The target is a putative pre-16S rRNA nuclease from an unclassified Ferrovum.

Target sequence: MPEGTLLAFDYGLRFTGIAIGELALRTARPLETIETKNYSECLNLANMIVREWDPVLLVVGLPLDKEGNEQPLTEACRQFARDLESLTSIKSVLIDERYTSLEADLRMKERGLKVKDRMLTQHAEAAAIILQSYMESDVHE

Starting nanobody, numbered sequentially along the chain: QVQLQESGGGLVQAGGSLRLSCAASGSSSSFFRMGWYRQAPGKQREFVAISLRKNTLYAGSVKGRFTISRDNAKNTVYLQMNSLEPEDTAVYYCNVSQDGVQYWGQGTQVTVSA

Folding the sequences together gives this model.
Amino acid sequence: MPEGTLLAFDYGLRFTGIAIGELALRTARPLETIETKNYSECLNLANMIVREWDPVLLVVGLPLDKEGNEQPLTEACRQFARDLESLTSIKSVLIDERYTSLEADLRMKERGLKVKDRMLTQHAEAAAIILQSYMESDVHE
Amino acid sequence: QVQLQESGGGLVQAGGSLRLSCAASGSSSSFFRMGWYRQAPGKQREFVAISLRKNTLYAGSVKGRFTISRDNAKNTVYLQMNSLEPEDTAVYYCNVSQDGVQYWGQGTQVTVSA
Repeated sequence: MPEGTLLAFDYGLRFTGIAIGELALRTARPLETIETKNYSECLNLANMIVREWDPVLLVVGLPLDKEGNEQPLTEACRQFARDLESLTSIKSVLIDERYTSLEADLRMKERGLKVKDRMLTQHAEAAAIILQSYMESDVHE
Repeated sequence: QVQLQESGGGLVQAGGSLRLSCAASGSSSSFFRMGWYRQAPGKQREFVAISLRKNTLYAGSVKGRFTISRDNAKNTVYLQMNSLEPEDTAVYYCNVSQDGVQYWGQGTQVTVSA
């Protein structure tokens, strides 16, 4: 079983959700939501978190509409993945996240989180779903 | 339930110093992130300083003047603010995270007069 820590990112213009997982355990959990006012600040905070955990792979969600078409944020997420890979020297991969927002809300309701707390944690939960999906997939070989 | 209590705010003249503290209760575990945000009237809340286990990060506007530190045994984070400027006037919020969940303090007012 491959080993190593993974980090996943649900990048957004103001909020970026971050999740952590272990390949050997095939488990993912929400780690953090960062709030930033600009792209450079987001990239710096993300880099700092990557340095804290020294992951073997970065997983970045790629937002598409339900028909698979690009959205305004799609290219920003691709650029975030490229820039974070360049800054950290850790490979990044993009994962289709078309269904993760609904699942994230359902999982938070199952945990009994109140509406206010769900709004504060939804991005980290979305990142955890992205990461769990990646780890349960056979395509990451 | 995690609860946060900030203290140490107040009124100070430009060039002065203040030290903020924030004690977290309701958890025996260390927090992944402890940090400070601030919000001036009519402005968007902005990050000030963040402390992780090994690393810290400061907003550019406070770098070199503010120092964050934490005491994990007491679940307390501190912000030493030196060389204060009127532009530092804001409500300062303590923010911590644990297992993806964020907690916010009620805020403490810092006012820097010219």

All structures and binding outcomes here are computational predictions, and none comes from an assay.

## Candidate 1: I50->W

The binder's I50, in CDR2, rests against L45 and M48 on a target helix. The way I see it, I50->W is a predicted gain for binding, and it becomes the running best.

W50 touches target L45 and I49 in the helix and I34 on a neighbouring strand. The broad indole ring probably covers this hydrophobic patch more fully than isoleucine can.

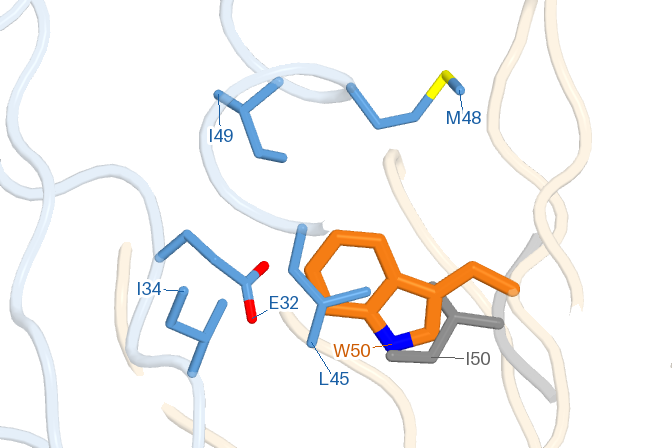
I50->W beside target I34, L45, M48 and I49, with the old side chain gray, the new one orange and target residues blue. These views use one predicted model apiece and draw its polar contacts as dashes; the text follows the consensus of the predictions, so the two can differ.

## Candidate 2: L52->P

Also in CDR2, the binder's L52 lies against target M48 and E52. With L52->P introduced, predicted affinity holds steady, so leucine stays.

Proline touches the same two residues, although the salt bridge from binder E46 to target K37 disappears. The loop seems to tolerate a rigid ring here without profiting from it.

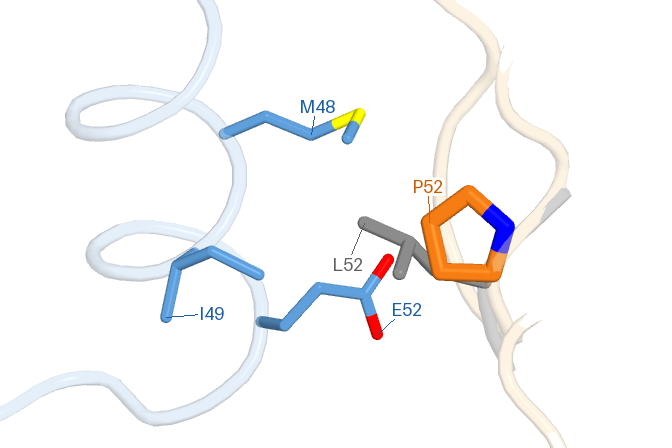
L52->P with target M48, I49 and E52.

## Candidate 3: Q102->K

The binder's Q102, in CDR3, leans on target T33 and hydrogen-bonds to its backbone. When Q102->K is introduced into the running best, predicted binding declines sharply, and the change is dropped.

The variant has no reliable modelled pose, so there are no new contacts to inspect. Lysine might look attractive near the target's acidic E32 and E35, but its longer, positively charged side chain may be unable to reproduce glutamine's fit against the strand.

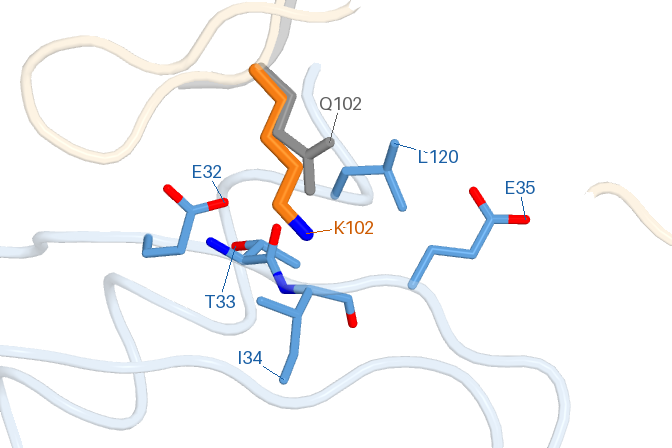
Q102->K laid onto the earlier design's pose, with target E32, T33, I34, E35 and L120.

## Candidate 4: S97->R

The binder's S97, in CDR3, hydrogen-bonds to the target strand around L31 and E32. I read S97->R as a large predicted loss for binding, so serine stays.

No dependable placement of the binder emerges. Arginine could in principle pair with target E32, but a site that suits a small hydroxyl group probably has no room for it. Complementary charge helps only if the side chain fits.

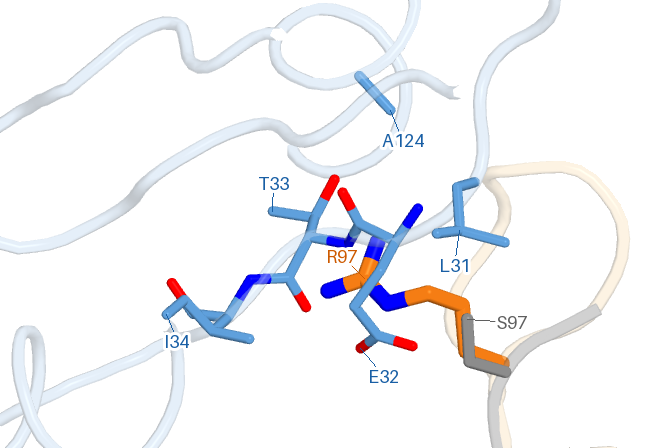
S97->R laid onto the earlier design's pose, with target L31, E32, T33, I34 and A124.

## Candidate 5: F32->Y

In CDR1, the binder's F32 sits against I49, E52 and W53 at the end of the target helix. With F32->Y introduced, predicted affinity rises, and the running best now carries both Y32 and W50.

Y32 keeps only the contact with target W53, so the contacts do not explain the gain. Tyrosine retains the aromatic ring and adds a hydroxyl, which may suit a spot bordered by acidic target residues.

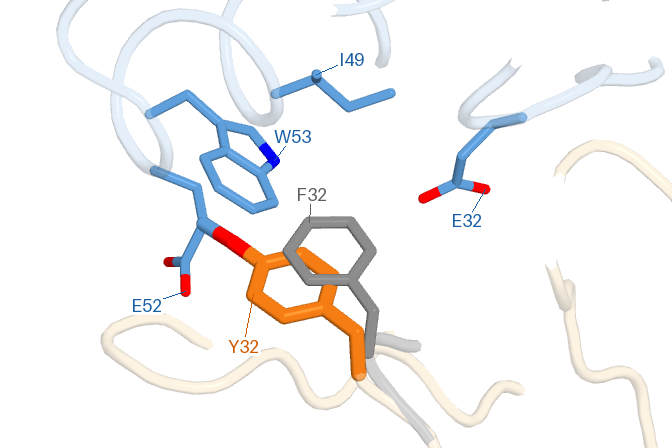
F32->Y with target E32, I49, E52 and W53.

## Candidate 6: W50->I

The binder's W50 spans target I34, L45 and I49, and this change restores the starting residue with Y32 now present. When W50->I enters the running best, modelled binding declines steeply, so tryptophan stays.

Of those partners, isoleucine reaches only L45. The binder's R45 also ends up near the like-charged target R14, and new contacts elsewhere do not compensate. This supports the inference that covering the whole patch matters.

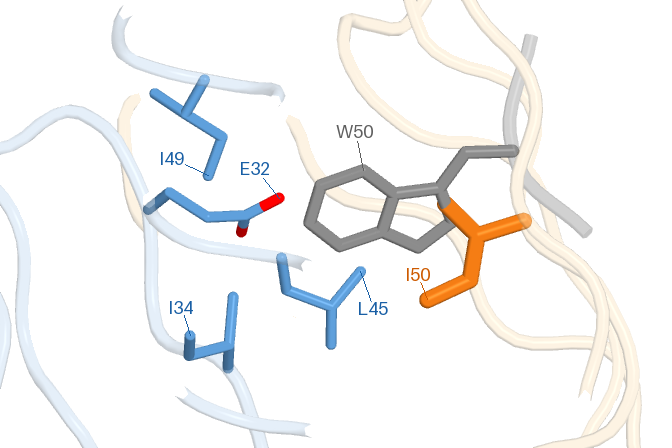
W50->I with target E32, I34, L45 and I49.

## Candidate 7: W50->E

This change puts an acid where the binder's W50 meets target I34, L45 and I49. As I see it, W50->E is a major predicted loss for binding, and it is set aside.

The complex can no longer be modelled with confidence. Burying a carboxylate against hydrophobic side chains costs it its surrounding water, and nearby target E32 may repel it as well.

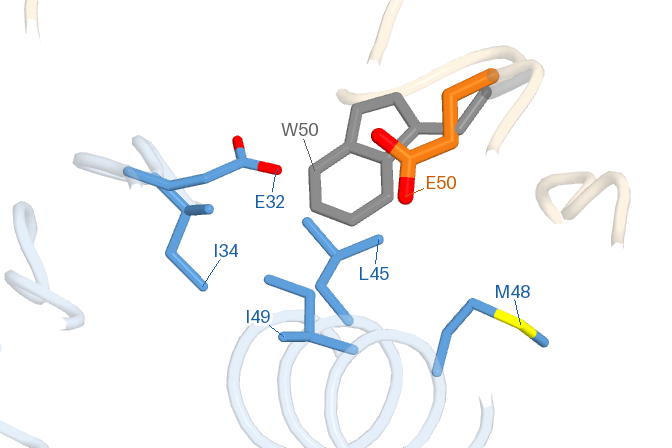
W50->E laid onto the earlier design's pose, with target E32, I34, L45, M48 and I49.

## Candidate 8: R33->G

The binder's R33, in CDR1, forms a salt bridge with target E32. With R33->G introduced, expected affinity falls a long way, and arginine is retained.

This variant also lacks a trustworthy pose. Losing the charge pair is the likely cause, although glycine could also loosen the loop, and this candidate cannot separate the two effects.

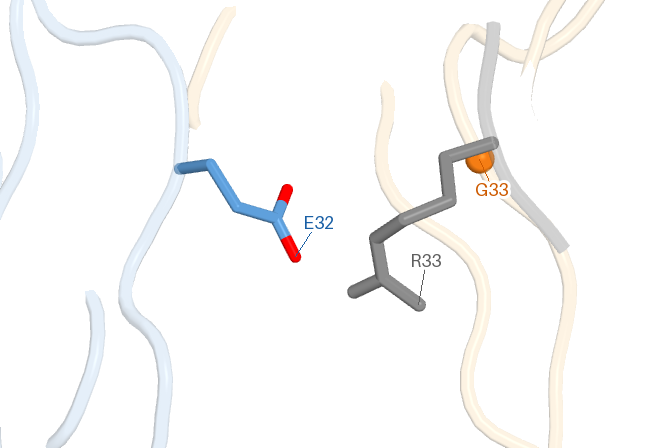
R33->G with target E32.

## Candidate 9: D99->E

In the running best, the binder's D99 in CDR3 only grazes target P30 and L31. When D99->E is introduced, predicted binding holds steady, so aspartate stays.

Glutamate brushes the same pair just as lightly. It keeps the charge and adds one methylene group, which probably matters little at the edge of the interface.

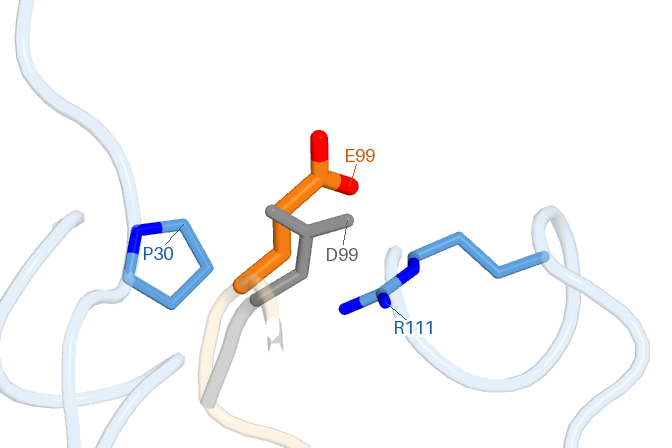
D99->E with target P30 and R111.

## Candidate 10: R33->S

Here a small polar residue replaces the binder's R33, the salt-bridge partner of target E32. To my eye, R33->S is a large predicted loss for binding, and the running best is unchanged.

Again there is no credible pose. Serine is less flexible than glycine yet also fares badly, which points to arginine's charge and reach as what the interface needs.

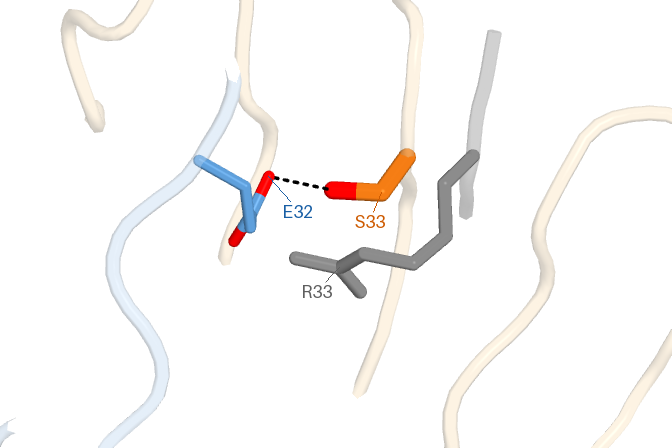
R33->S with target E32.

## Candidate 11: L52->G

This change removes the side chain with which the binder's L52 contacts target M48 and E52. With L52->G introduced, computed affinity rises, and G52 joins Y32 and W50 in the running best.

Glycine hardly meets either residue, but binder W50 now also touches target E32 and M48. The binder's framework Q44 reaches target R14, while its V101 leaves target T121. Glycine permits backbone shapes that leucine and proline disfavor, so it may let CDR2 settle and seat the tryptophan more fully.

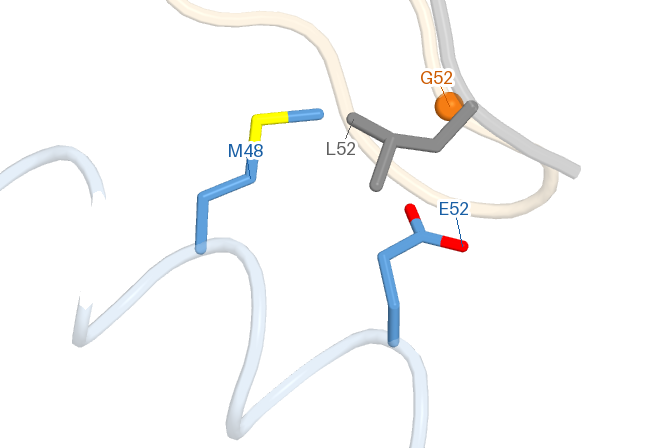
L52->G with target M48 and E52.

## Candidate 12: R53->K

The binder's R53, in CDR2, hydrogen-bonds to target E52 through its backbone. When R53->K goes into the running best, modelled binding holds steady, and arginine stays.

Lysine keeps that bond, though binder S97 loses its bond to target E32. A main-chain contact is presumably indifferent to which basic side chain is attached.

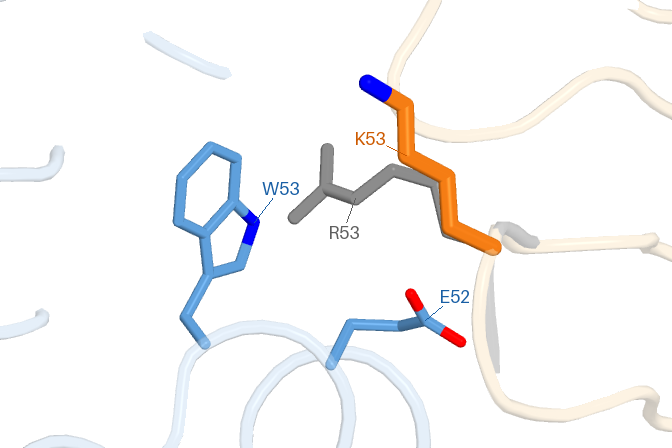
R53->K with target E52 and W53.

## Candidate 13: L57->V

The binder's L57, in CDR2, lies along N44, L45 and M48 of the target helix. I take L57->V to be a non-event for predicted binding, and it is not carried forward.

The shorter valine touches only M48, and the bond between binder S97 and target E32 is again absent. Leucine's extra reach apparently contributes little, perhaps because W50 already covers L45.

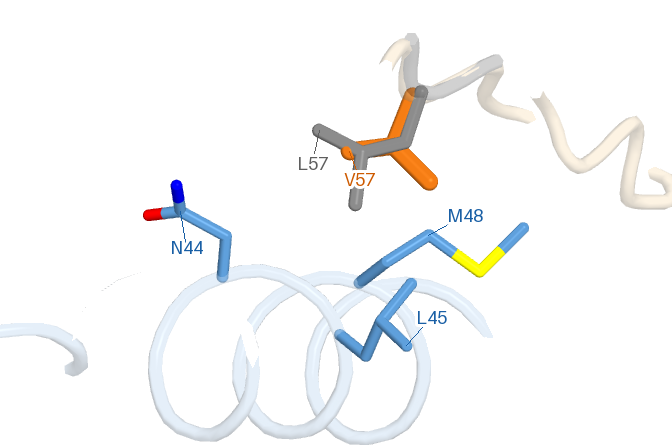
L57->V with target N44, L45 and M48.

## Candidate 14: G52->N

The binder's G52 makes only glancing contact with target M48 and E52. With G52->N introduced, predicted affinity is about the same, so glycine remains.

Asparagine rests against both residues and hydrogen-bonds to E52, but the salt bridges from binder E46 to target K37 and from binder K54 to target D54 are lost. Gains and losses may cancel. Asparagine also adopts unusual backbone angles readily, consistent with loop shape mattering more here than simply being small.

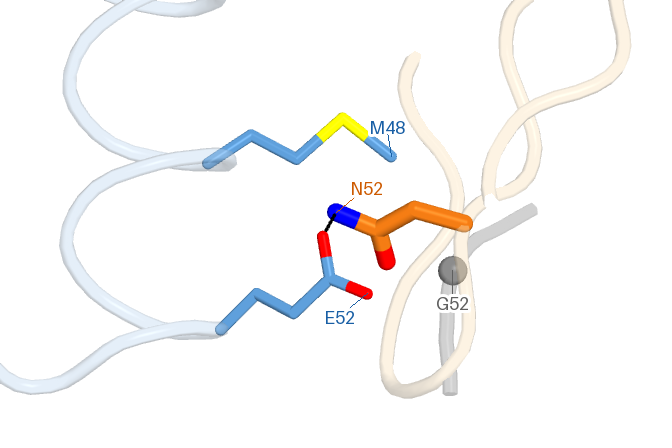
G52->N with target M48 and E52.

## Candidate 15: Q102->E

This change swaps amide for acid in the binder's Q102, which touches target T33 and bonds to its backbone. When Q102->E is introduced into the running best, expected binding holds steady, and glutamine is kept.

Glutamate preserves both interactions, despite sitting near the like-charged target E32. Taken with the lysine result, this suggests that shape and the backbone bond count for more than charge complementarity at this position.

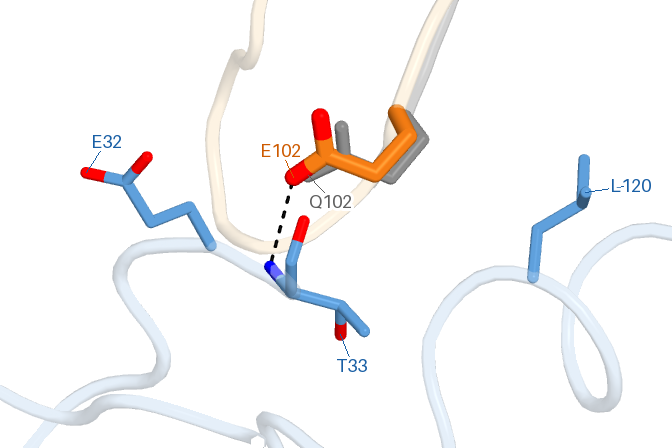
Q102->E with target E32, T33 and L120.

## The resulting design

The best design overall is candidate 11, which carries F32->Y, I50->W and L52->G. It is predicted to bind far better than the starting nanobody, with a confidently modelled interface.

Final sequence: QVQLQESGGGLVQAGGSLRLSCAASGSSSSFYRMGWYRQAPGKQREFVAWSGRKNTLYAGSVKGRFTISRDNAKNTVYLQMNSLEPEDTAVYYCNVSQDGVQYWGQGTQVTVSA

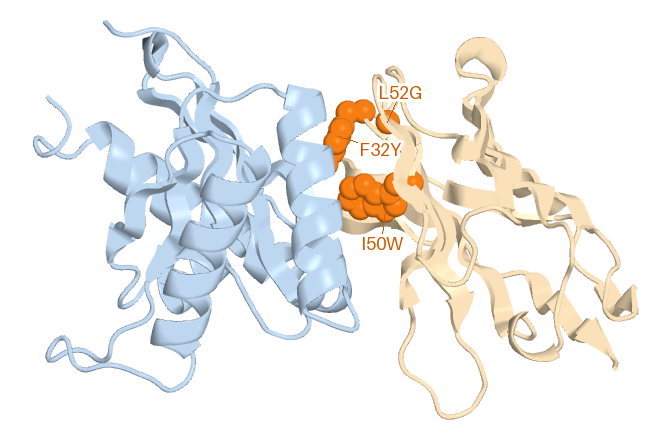
The whole final complex, with the target pale blue, the binder pale orange and side chains that differ from the start as orange spheres.

## What this target wants

The predictions favor a large aromatic residue at binder position 50, covering target I34, L45, M48 and I49 where helix meets strand. At binder position 32 they favor tyrosine over phenylalanine; in the final model it touches target L31 and W53 and hydrogen-bonds to target E32.

That same glutamate is a polar hub, and the predictions favor meeting it with arginine at binder position 33 and a small serine at 97. Glutamine or glutamate at binder position 102 holds the target's T33 backbone, and glycine or asparagine suits binder position 52. Conservative swaps at binder positions 53, 57 and 99 make little predicted difference. The binder's R45, E46 and K54 pair with target E35, K37 and D54, but their contributions are untested.

The changes to avoid, by these predictions, are replacing the binder's W50 with a smaller or acidic residue, removing its R33, and putting long basic side chains at its positions 97 or 102, however inviting the target's nearby acids look.